**Designing a nanobody against the C-terminal domain of Uup: a walk through the rounds**

Two phenylalanines sit side by side on a helix of our target, and they are where I want you to look first. They are large, flat and greasy, and a binder that covers them hides a good deal of surface from water. Around them lie charged residues, both acidic and basic, so the site asks for grease in one place and charge in another. The target is the C-terminal domain of Uup, a bacterial protein of the ABC family.

The target chain reads: MHQNIDNEIRNTEQELMHLGSCTTKGLTDEEIAQQDERFFLAIEKLKWLKGRRDVRMNKTFNHEIVNNL

The binder is a nanobody, and the starting design reads: QVQLQESGGGLVQAGGSLRLSCTTSGLTSSIQVLSWFRQAPGEEREFVGAIKINGRFADYADSVKGRFTISRDNAKNTFYLQMNSLKTEDTAVYYCAALDIELLISDEDDDYWGQGTQVTVSS

Structure prediction before any mutation:
Amino acid sequence: MHQNIDNEIRNTEQELMHLGSCTTKGLTDEEIAQQDERFFLAIEKLKWLKGRRDVRMNKTFNHEIVNNL
Amino acid sequence: QVQLQESGGGLVQAGGSLRLSCTTSGLTSSIQVLSWFRQAPGEEREFVGAIKINGRFADYADSVKGRFTISRDNAKNTFYLQMNSLKTEDTAVYYCAALDIELLISDEDDDYWGQGTQVTVSS
Repeated sequence: MHQNIDNEIRNTEQELMHLGSCTTKGLTDEEIAQQDERFFLAIEKLKWLKGRRDVRMNKTFNHEIVNNL
Repeated sequence: QVQLQESGGGLVQAGGSLRLSCTTSGLTSSIQVLSWFRQAPGEEREFVGAIKINGRFADYADSVKGRFTISRDNAKNTFYLQMNSLKTEDTAVYYCAALDIELLISDEDDDYWGQGTQVTVSS
């Protein structure tokens, strides 16, 4: 179960990269709007998933994450 | 060296209009969202709206839908927030922001922020 969140993060990252690389050339306004909506939803989902992952990691104290400096 | 600079804030009567500008420089190809946020004293920063670069759809908070419009002038590296039918509850410091999708994916600091511009709506 807890391993599913890491897979969901990876899948959502792949979707976000794909949507960010899509051209709008030749698309209708409706098609562009659908892509934009999916793009914003993918960002929201990814931030939510990473928040859940970070609570699972149970970091305490006001120290910054391991990549400080 | 990503830079965002807001301008156009000021004092306006309720029911009035105001246009904010955000001038951008140094945007990378991985910066794909431009957005407006606002913060009233004693409150958390609140999302106002966003547009995807090269997109045609802007997303808005429910509280401003139908009154605020985001637009962009690529020739001037500027994006705008047109605010109509202003209410006293729209009083806040308004910030423009940019989101870097690659940094979001890599779990790094993914936001760039302007310094803010004050909007005051008087009754």

Residues are numbered sequentially along each chain, so the nanobody numbers follow no antibody scheme. The two phenylalanines are the target's Phe39 and Phe40. In the starting design the binder's Val33, Ala50 and Lys52 covered them. To one side, the binder's Arg56 paired with the target's Asp29, while the backbones of Arg56 and Phe57 hydrogen-bonded to the target's Asp36. On the other side came the long third loop. Its Leu99, Leu104 and Ile105 lay on greasy parts of the helices, and its Asp107 faced the target's Lys50 and Arg53.

Nothing here was measured: the structures are models, and each effect comes from comparing the interface scores that a structure prediction model gave before and after a change. Whether any of these designs really binds is unknown. Each round started from the best design so far, and I'll name the substitutions first so you can place your bet.

Round 1. Two substitutions came together in the binder: phenylalanine 57 to glutamate, in the second loop, and aspartate 110 to glutamine, in the third. The pair was predicted to be harmful, so the starting design stayed in place. Phe57 had rested on the target's Ala33 and Asp36. Glu57 kept the touch on Ala33 and the backbone hydrogen bond to Asp36, but its side chain no longer lay against Asp36. Residue 110 only grazed the target's Lys47 before and after. One plausible reason is that an acidic side chain is a poor neighbor for Asp36, though the round cannot separate the two changes.

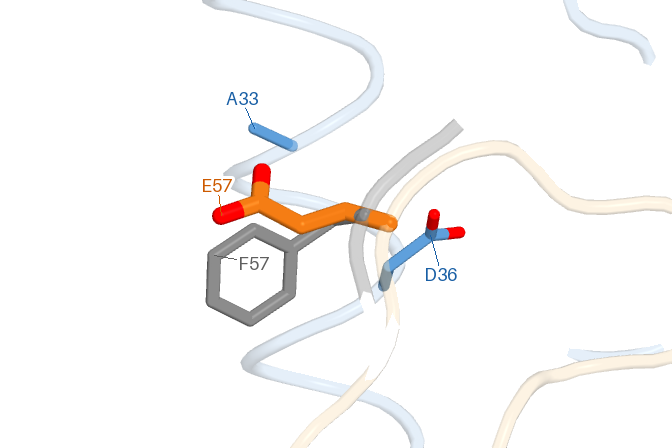
Phenylalanine 57 to glutamate beside the target's Ala33 and Asp36, with the old side chain in gray, the new one in orange and the target's residues in blue. Each close-up shows one of several predicted models, with close polar atoms joined by dashes; the description keeps to bonds found in a majority of the models.

Round 2. Again there were two, both in the second loop: lysine 52 to arginine and phenylalanine 57 to methionine. The modelled interface improved, and this double variant became the best design so far. Lys52 had only lain across the target's Phe39 and Phe40. Arg52 kept both, added a salt bridge to Asp36, and its side chain hydrogen-bonded to the backbone of Leu19. Met57 kept its own backbone hydrogen bond to Asp36 and traded Ala33 for Glu37. The new arginine contacts probably helped, but this round alone cannot divide the credit.

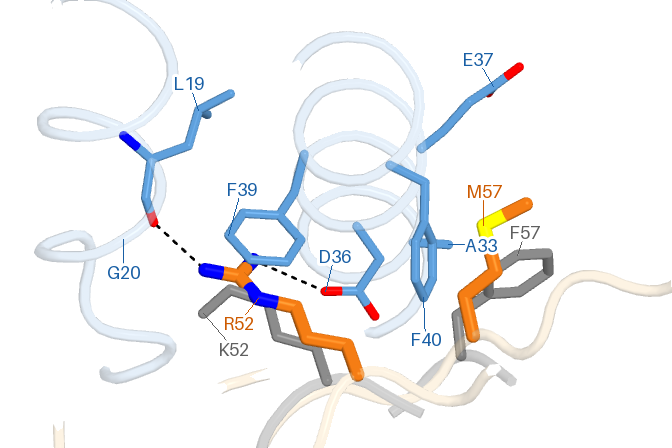
Lysine 52 to arginine and phenylalanine 57 to methionine, with the target's Leu19, Gly20, Ala33, Asp36, Glu37, Phe39 and Phe40.

Round 3. Next came aspartate 107 to leucine, in the third loop. The predicted effect was strongly negative, and the substitution was dropped. Asp107 had formed salt bridges with the target's Lys50 and Arg53; Leu107 made no lasting contact with the target at all. Nearby, the binder's Glu108 ended up close to the target's Asp54, acid beside acid. The likely reason is simple: leucine has no charge to offer two basic residues.

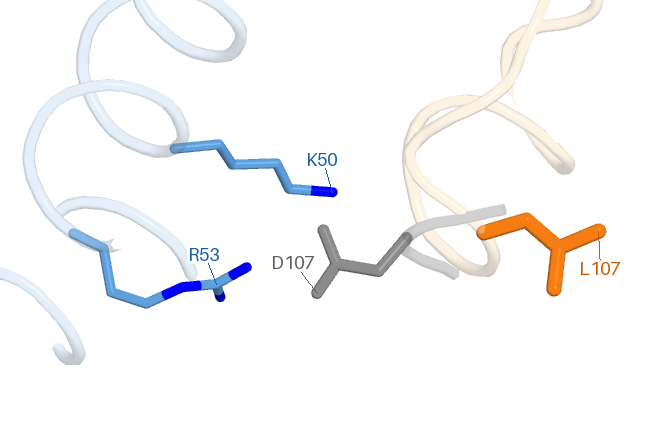
Aspartate 107 to leucine, facing the target's Lys50 and Arg53.

Round 4. Isoleucine 105 to leucine is about as mild as a substitution gets: same atoms, different branching. Even so, the variant was much less likely to bind, by the model, and was not kept. Ile105 had nestled among the target's Glu13, Leu16 and Met17, with its backbone hydrogen-bonded to Lys50. Leu105 lost Leu16 and that hydrogen bond, and the binder's Ile101 let go of Leu16 too. Since greasiness hardly changed, shape is the probable culprit.

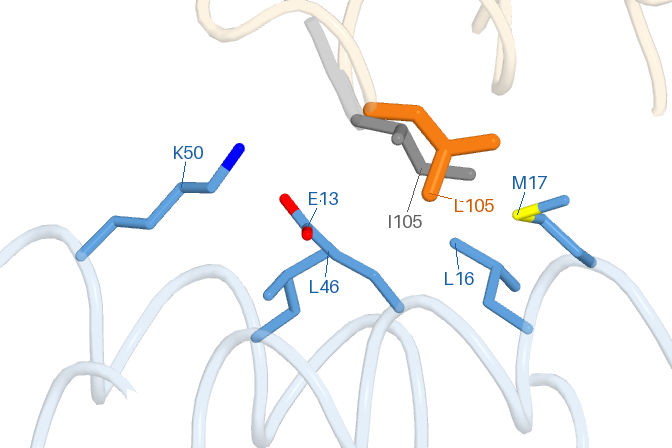
Isoleucine 105 to leucine, among the target's Glu13, Leu16, Met17, Leu46 and Lys50.

Round 5. Leucine 99 to aspartate put a charge at the start of the third loop. The calculation strongly disfavored it, and the best design so far was unchanged. Leu99 had rested on the target's Ile43. With Asp99 the model could not settle on a trustworthy placement, so there are no new contacts to interpret. A charged side chain is a poor match for greasy Ile43, which may be the root of the trouble.

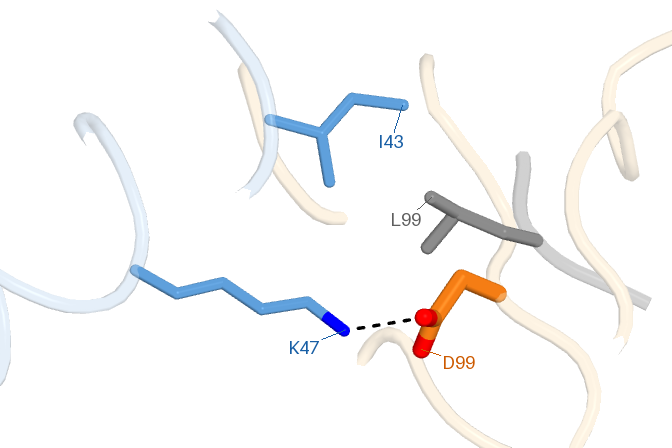
Leucine 99 to aspartate, near the target's Ile43 and Lys47.

Round 6. We returned to position 107, this time with aspartate 107 to glycine. It was predicted to be harmful, and Asp107 stayed. Glycine has no side chain to reach with, so both salt bridges, to the target's Lys50 and Arg53, were gone and only a glancing touch on Lys50 remained. The whole binder also shifted in the model, so part of the effect may lie elsewhere. Losing the charge is still the most straightforward explanation.

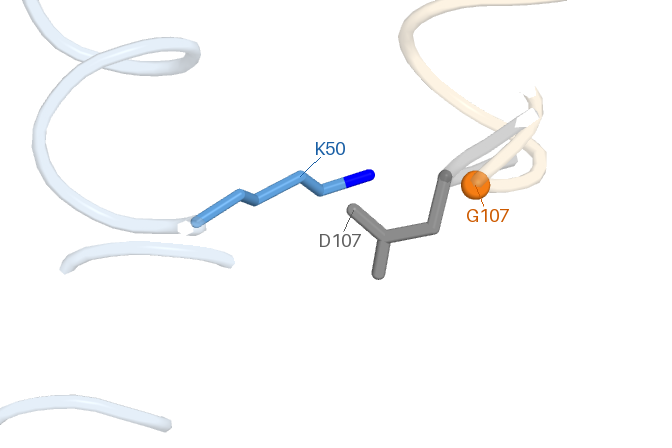
Aspartate 107 to glycine near the target's Lys50, with the old binder laid onto the new pose.

Round 7. Aspartate 111 to glutamate lengthened an acidic side chain near the end of the third loop. The substitution was favored by the calculation, and it was carried forward. Asp111 had made no lasting contact with the target, whereas Glu111 formed a salt bridge with Lys47. Elsewhere, Arg52 lost its packing against Asp36. The extra length probably let the acid meet its basic partner.

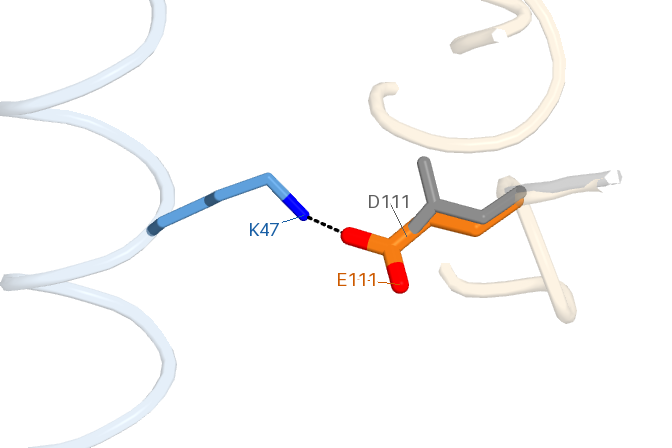
Aspartate 111 to glutamate, near the target's Lys47.

Round 8. Then the same position had its charge reversed: glutamate 111 to lysine. The variant was more likely to bind, by the model, and it became the new best design so far. On charge alone that is a surprise, because the salt bridge to the target's Lys47 gave way to two like charges close together. But the side chain of Lys111 hydrogen-bonded to the backbone of Asn68. Around it, the binder's Ser35 gained a hydrogen bond to the backbone of Leu69, Phe37 reached Asn68 and Gln32 reached Phe39, while Ala50 lost Phe40. Perhaps the new contacts with the end of the target chain outweighed the repulsion.

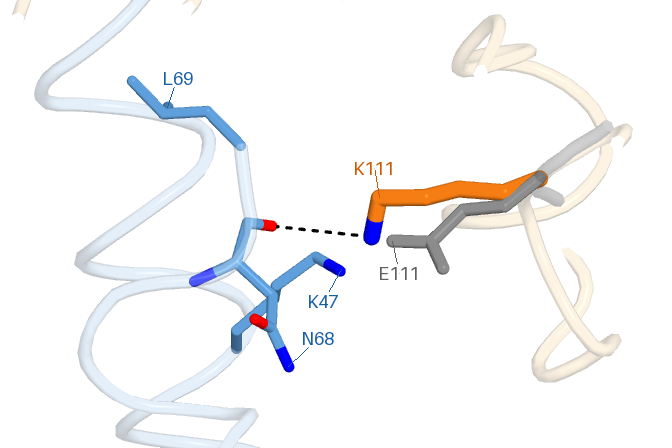
Glutamate 111 to lysine, with the target's Lys47, Asn68 and Leu69.

Round 9. Methionine 57 to phenylalanine undid one half of round 2. The calculation found it harmless, with no real change either way, and Met57 was retained. Phe57 kept the backbone hydrogen bond to Asp36 and the contacts with Asp36, Glu37 and Phe40, and regained Ala33. Small exchanges near Asn68 and Leu69 came with it. Both side chains are large and greasy, which may be why they were interchangeable. It also hints that arginine 52 supplied most of the gain in round 2, although the background had changed by then.

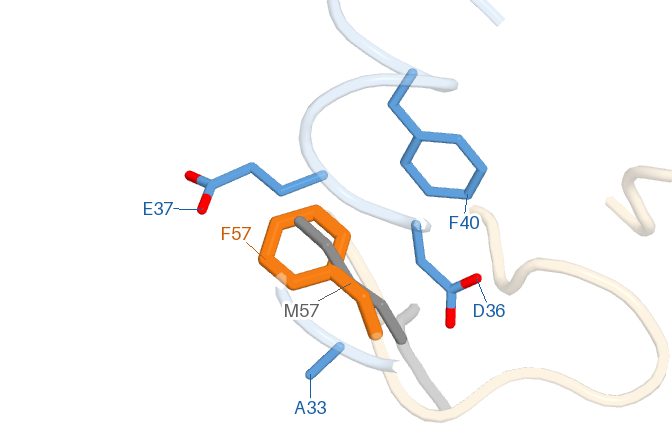
Methionine 57 to phenylalanine, with the target's Ala33, Asp36, Glu37 and Phe40.

Round 10. Serine 35 to threonine added a single methyl group in the first loop. The predicted effect was neutral, and serine stayed. Ser35 had hydrogen-bonded to the backbone of the target's Leu69; Thr35 made no lasting contact, and the binder's Asp59 also left Leu69. Losing these contacts without a penalty suggests that the hydrogen bond counted for little.

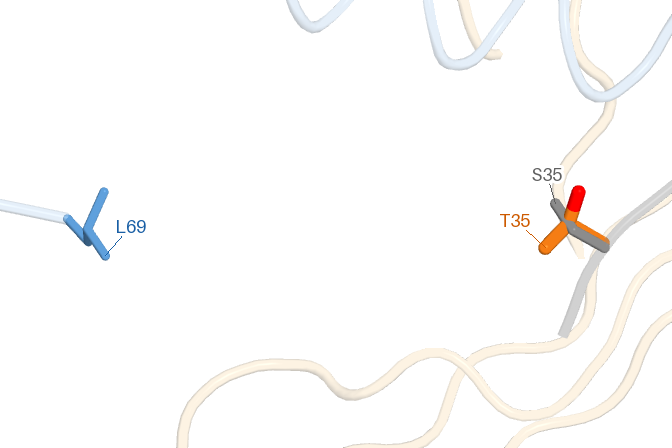
Serine 35 to threonine, near the target's Leu69.

Round 11. Position 107 came up a third time, with aspartate 107 to lysine. The modelled interface deteriorated sharply, and the substitution was discarded. Both salt bridges disappeared, and Lys107 merely brushed the target's Lys50. The binder's Arg56 also lost its packing on Ile32 and Ala33, and Glu108 again came close to Asp54. Putting a positive charge opposite Lys50 and Arg53 most likely replaced attraction with repulsion.

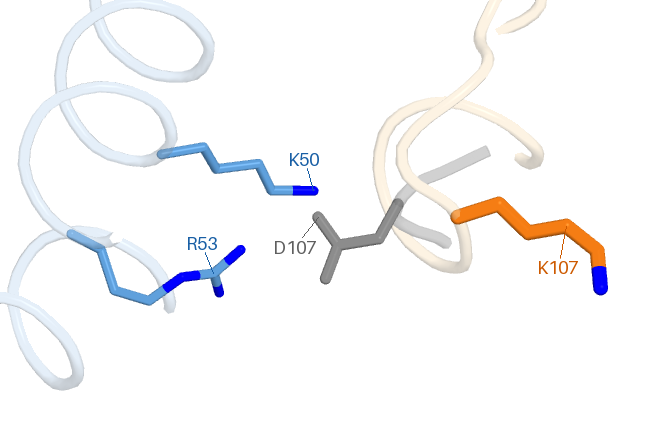
Aspartate 107 to lysine, facing the target's Lys50 and Arg53.

Round 12. Two substitutions were paired here: isoleucine 51 to leucine, in the second loop, and leucine 104 to valine, in the third. Together they were disfavored by the calculation, and neither was kept. Residue 51 touched the target's Phe40 only lightly in both versions. Val104 kept its backbone hydrogen bond to Lys50 but lost Ile43, Leu46 and Lys47. The shorter side chain is the likelier cause, though the pairing leaves room for doubt.

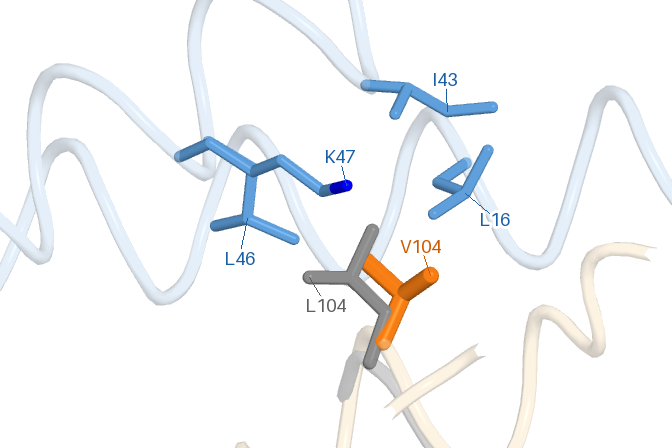
Leucine 104 to valine, with the target's Leu16, Ile43, Leu46 and Lys47.

Round 13. Aspartate 110 to glutamate made another acid one carbon longer. This one was predicted to be harmless, neither gain nor loss, so the aspartate remained. In the best design so far Asp110 held a salt bridge with the target's Lys47. Glu110 held it as well and lay more fully against the lysine, while Phe37 lost Asn68. With the charge preserved, the extra length seems to have mattered little.

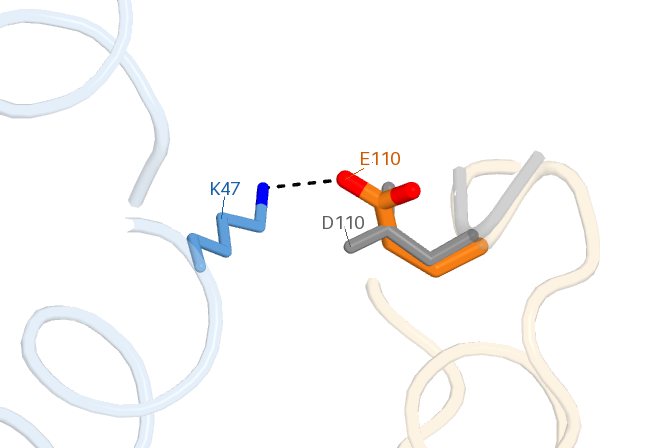
Aspartate 110 to glutamate, near the target's Lys47.

Round 14. Isoleucine 51 to valine trimmed a greasy side chain in the second loop. The calculation registered no meaningful difference, and isoleucine was left in place. Both residues made the same faint contact with the target's Phe40. A side chain that touches so little probably has little to lose.

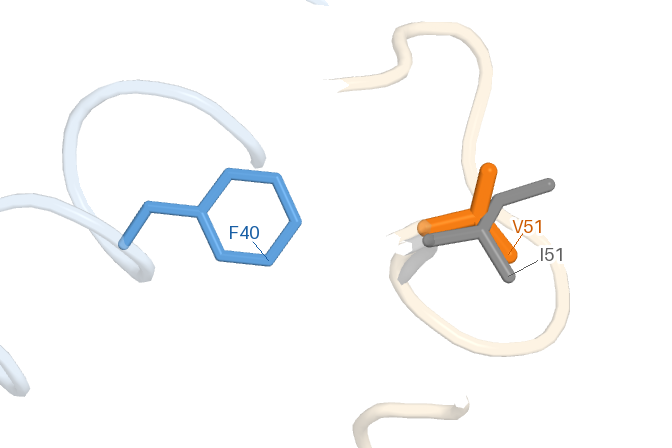
Isoleucine 51 to valine, near the target's Phe40.

Round 15. Serine 35 to phenylalanine put a large ring where a small side chain had been. It was predicted to be very harmful, and Ser35 stayed. Phe35 made no lasting contact with the target, and Ser35's hydrogen bond to Leu69 was lost. The binder's Phe47 and Ala50 left Leu69, and Phe37 left Asn68, though Ala50 did gain Phe40. Threonine had lost that same hydrogen bond without harm, so the ring's bulk is the better suspect.

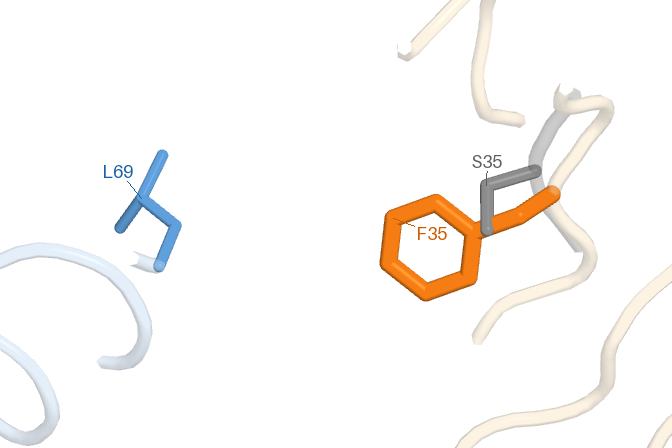
Serine 35 to phenylalanine, near the target's Leu69.

Round 16. Glutamine 32 to tryptophan brought a big aromatic to the first loop. The variant was less likely to bind, by the model, and it went no further. Gln32 had touched the target's Gly20 and Phe39, and its side chain had hydrogen-bonded to the backbone of Gly20. Trp32 kept both touches and added Met17, but the hydrogen bond was gone, and Met57 lost Phe40. The extra greasy surface apparently did not repay what was lost.

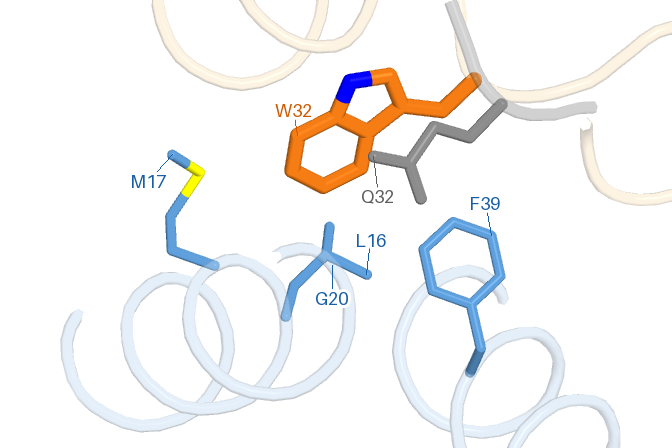
Glutamine 32 to tryptophan, with the target's Leu16, Met17, Gly20 and Phe39.

Round 17. The last pair was isoleucine 51 to methionine with leucine 104 to tyrosine. The predicted effect was strongly negative, and the best design so far stood. Residue 51 again did no more than graze Phe40. Tyr104 held on to the target's Ile43 and Leu46 and found Asn68, but it lost Lys47 and its backbone hydrogen bond to Lys50. Val33 also lost Phe40. The larger, more polar tyrosine may fit this greasy spot poorly, but the two changes were never tested apart.

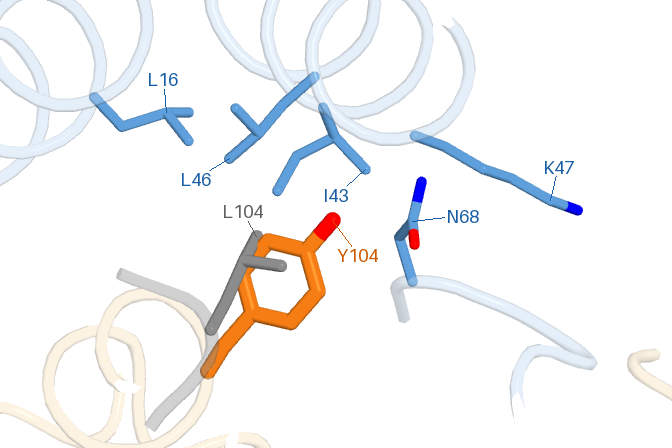
Leucine 104 to tyrosine, with the target's Leu16, Ile43, Leu46, Lys47 and Asn68.

So the overall best was the design that came out of round 8. It differs from the start at three positions, with arginine at 52, methionine at 57 and lysine at 111, and it was predicted to be far better than the starting design.

The final design reads: QVQLQESGGGLVQAGGSLRLSCTTSGLTSSIQVLSWFRQAPGEEREFVGAIRINGRMADYADSVKGRFTISRDNAKNTFYLQMNSLKTEDTAVYYCAALDIELLISDEDDKYWGQGTQVTVSS

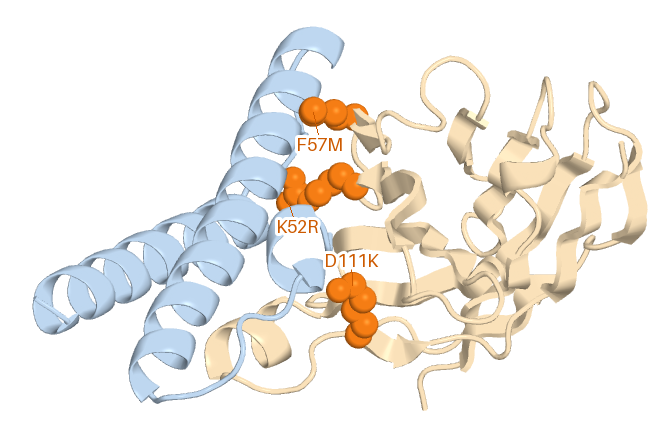
The whole final complex, with the target in pale blue, the binder in pale orange and the side chains that differ from the start as orange spheres.

What, then, does this target want from a binder? The predictions favor an acid at binder position 107, facing the target's Lys50 and Arg53: leucine, glycine and lysine all did worse there. They favor greasy side chains of the right shape along the rest of the third loop. Leucine at 99 suits Ile43, and a charge there should be avoided. Isoleucine at 105 fits between Leu16 and Met17, where even leucine was a poor substitute. Leucine at 104 looks best against Ile43 and Leu46, with the caution that both alternatives arrived alongside a change at 51.

Over Phe39, Phe40 and Asp36, the predictions favor arginine at 52, which offers a flat, greasy stretch and a positive charge at once. Position 57 accepts methionine or phenylalanine equally; glutamate looks unwise there, though it was tried only together with another change. At 32, glutamine is preferred to tryptophan. Position 35 should stay small, and position 51 tolerates valine.

Near Lys47, an acid at 110 works at either length. At 111, glutamate improved on aspartate and lysine improved on glutamate, so reaching the backbone at the end of the target chain may be worth more than matching the nearest charge. Val33 and Arg56 also carry contacts in the final model, but they were never varied, so their importance remains an open question.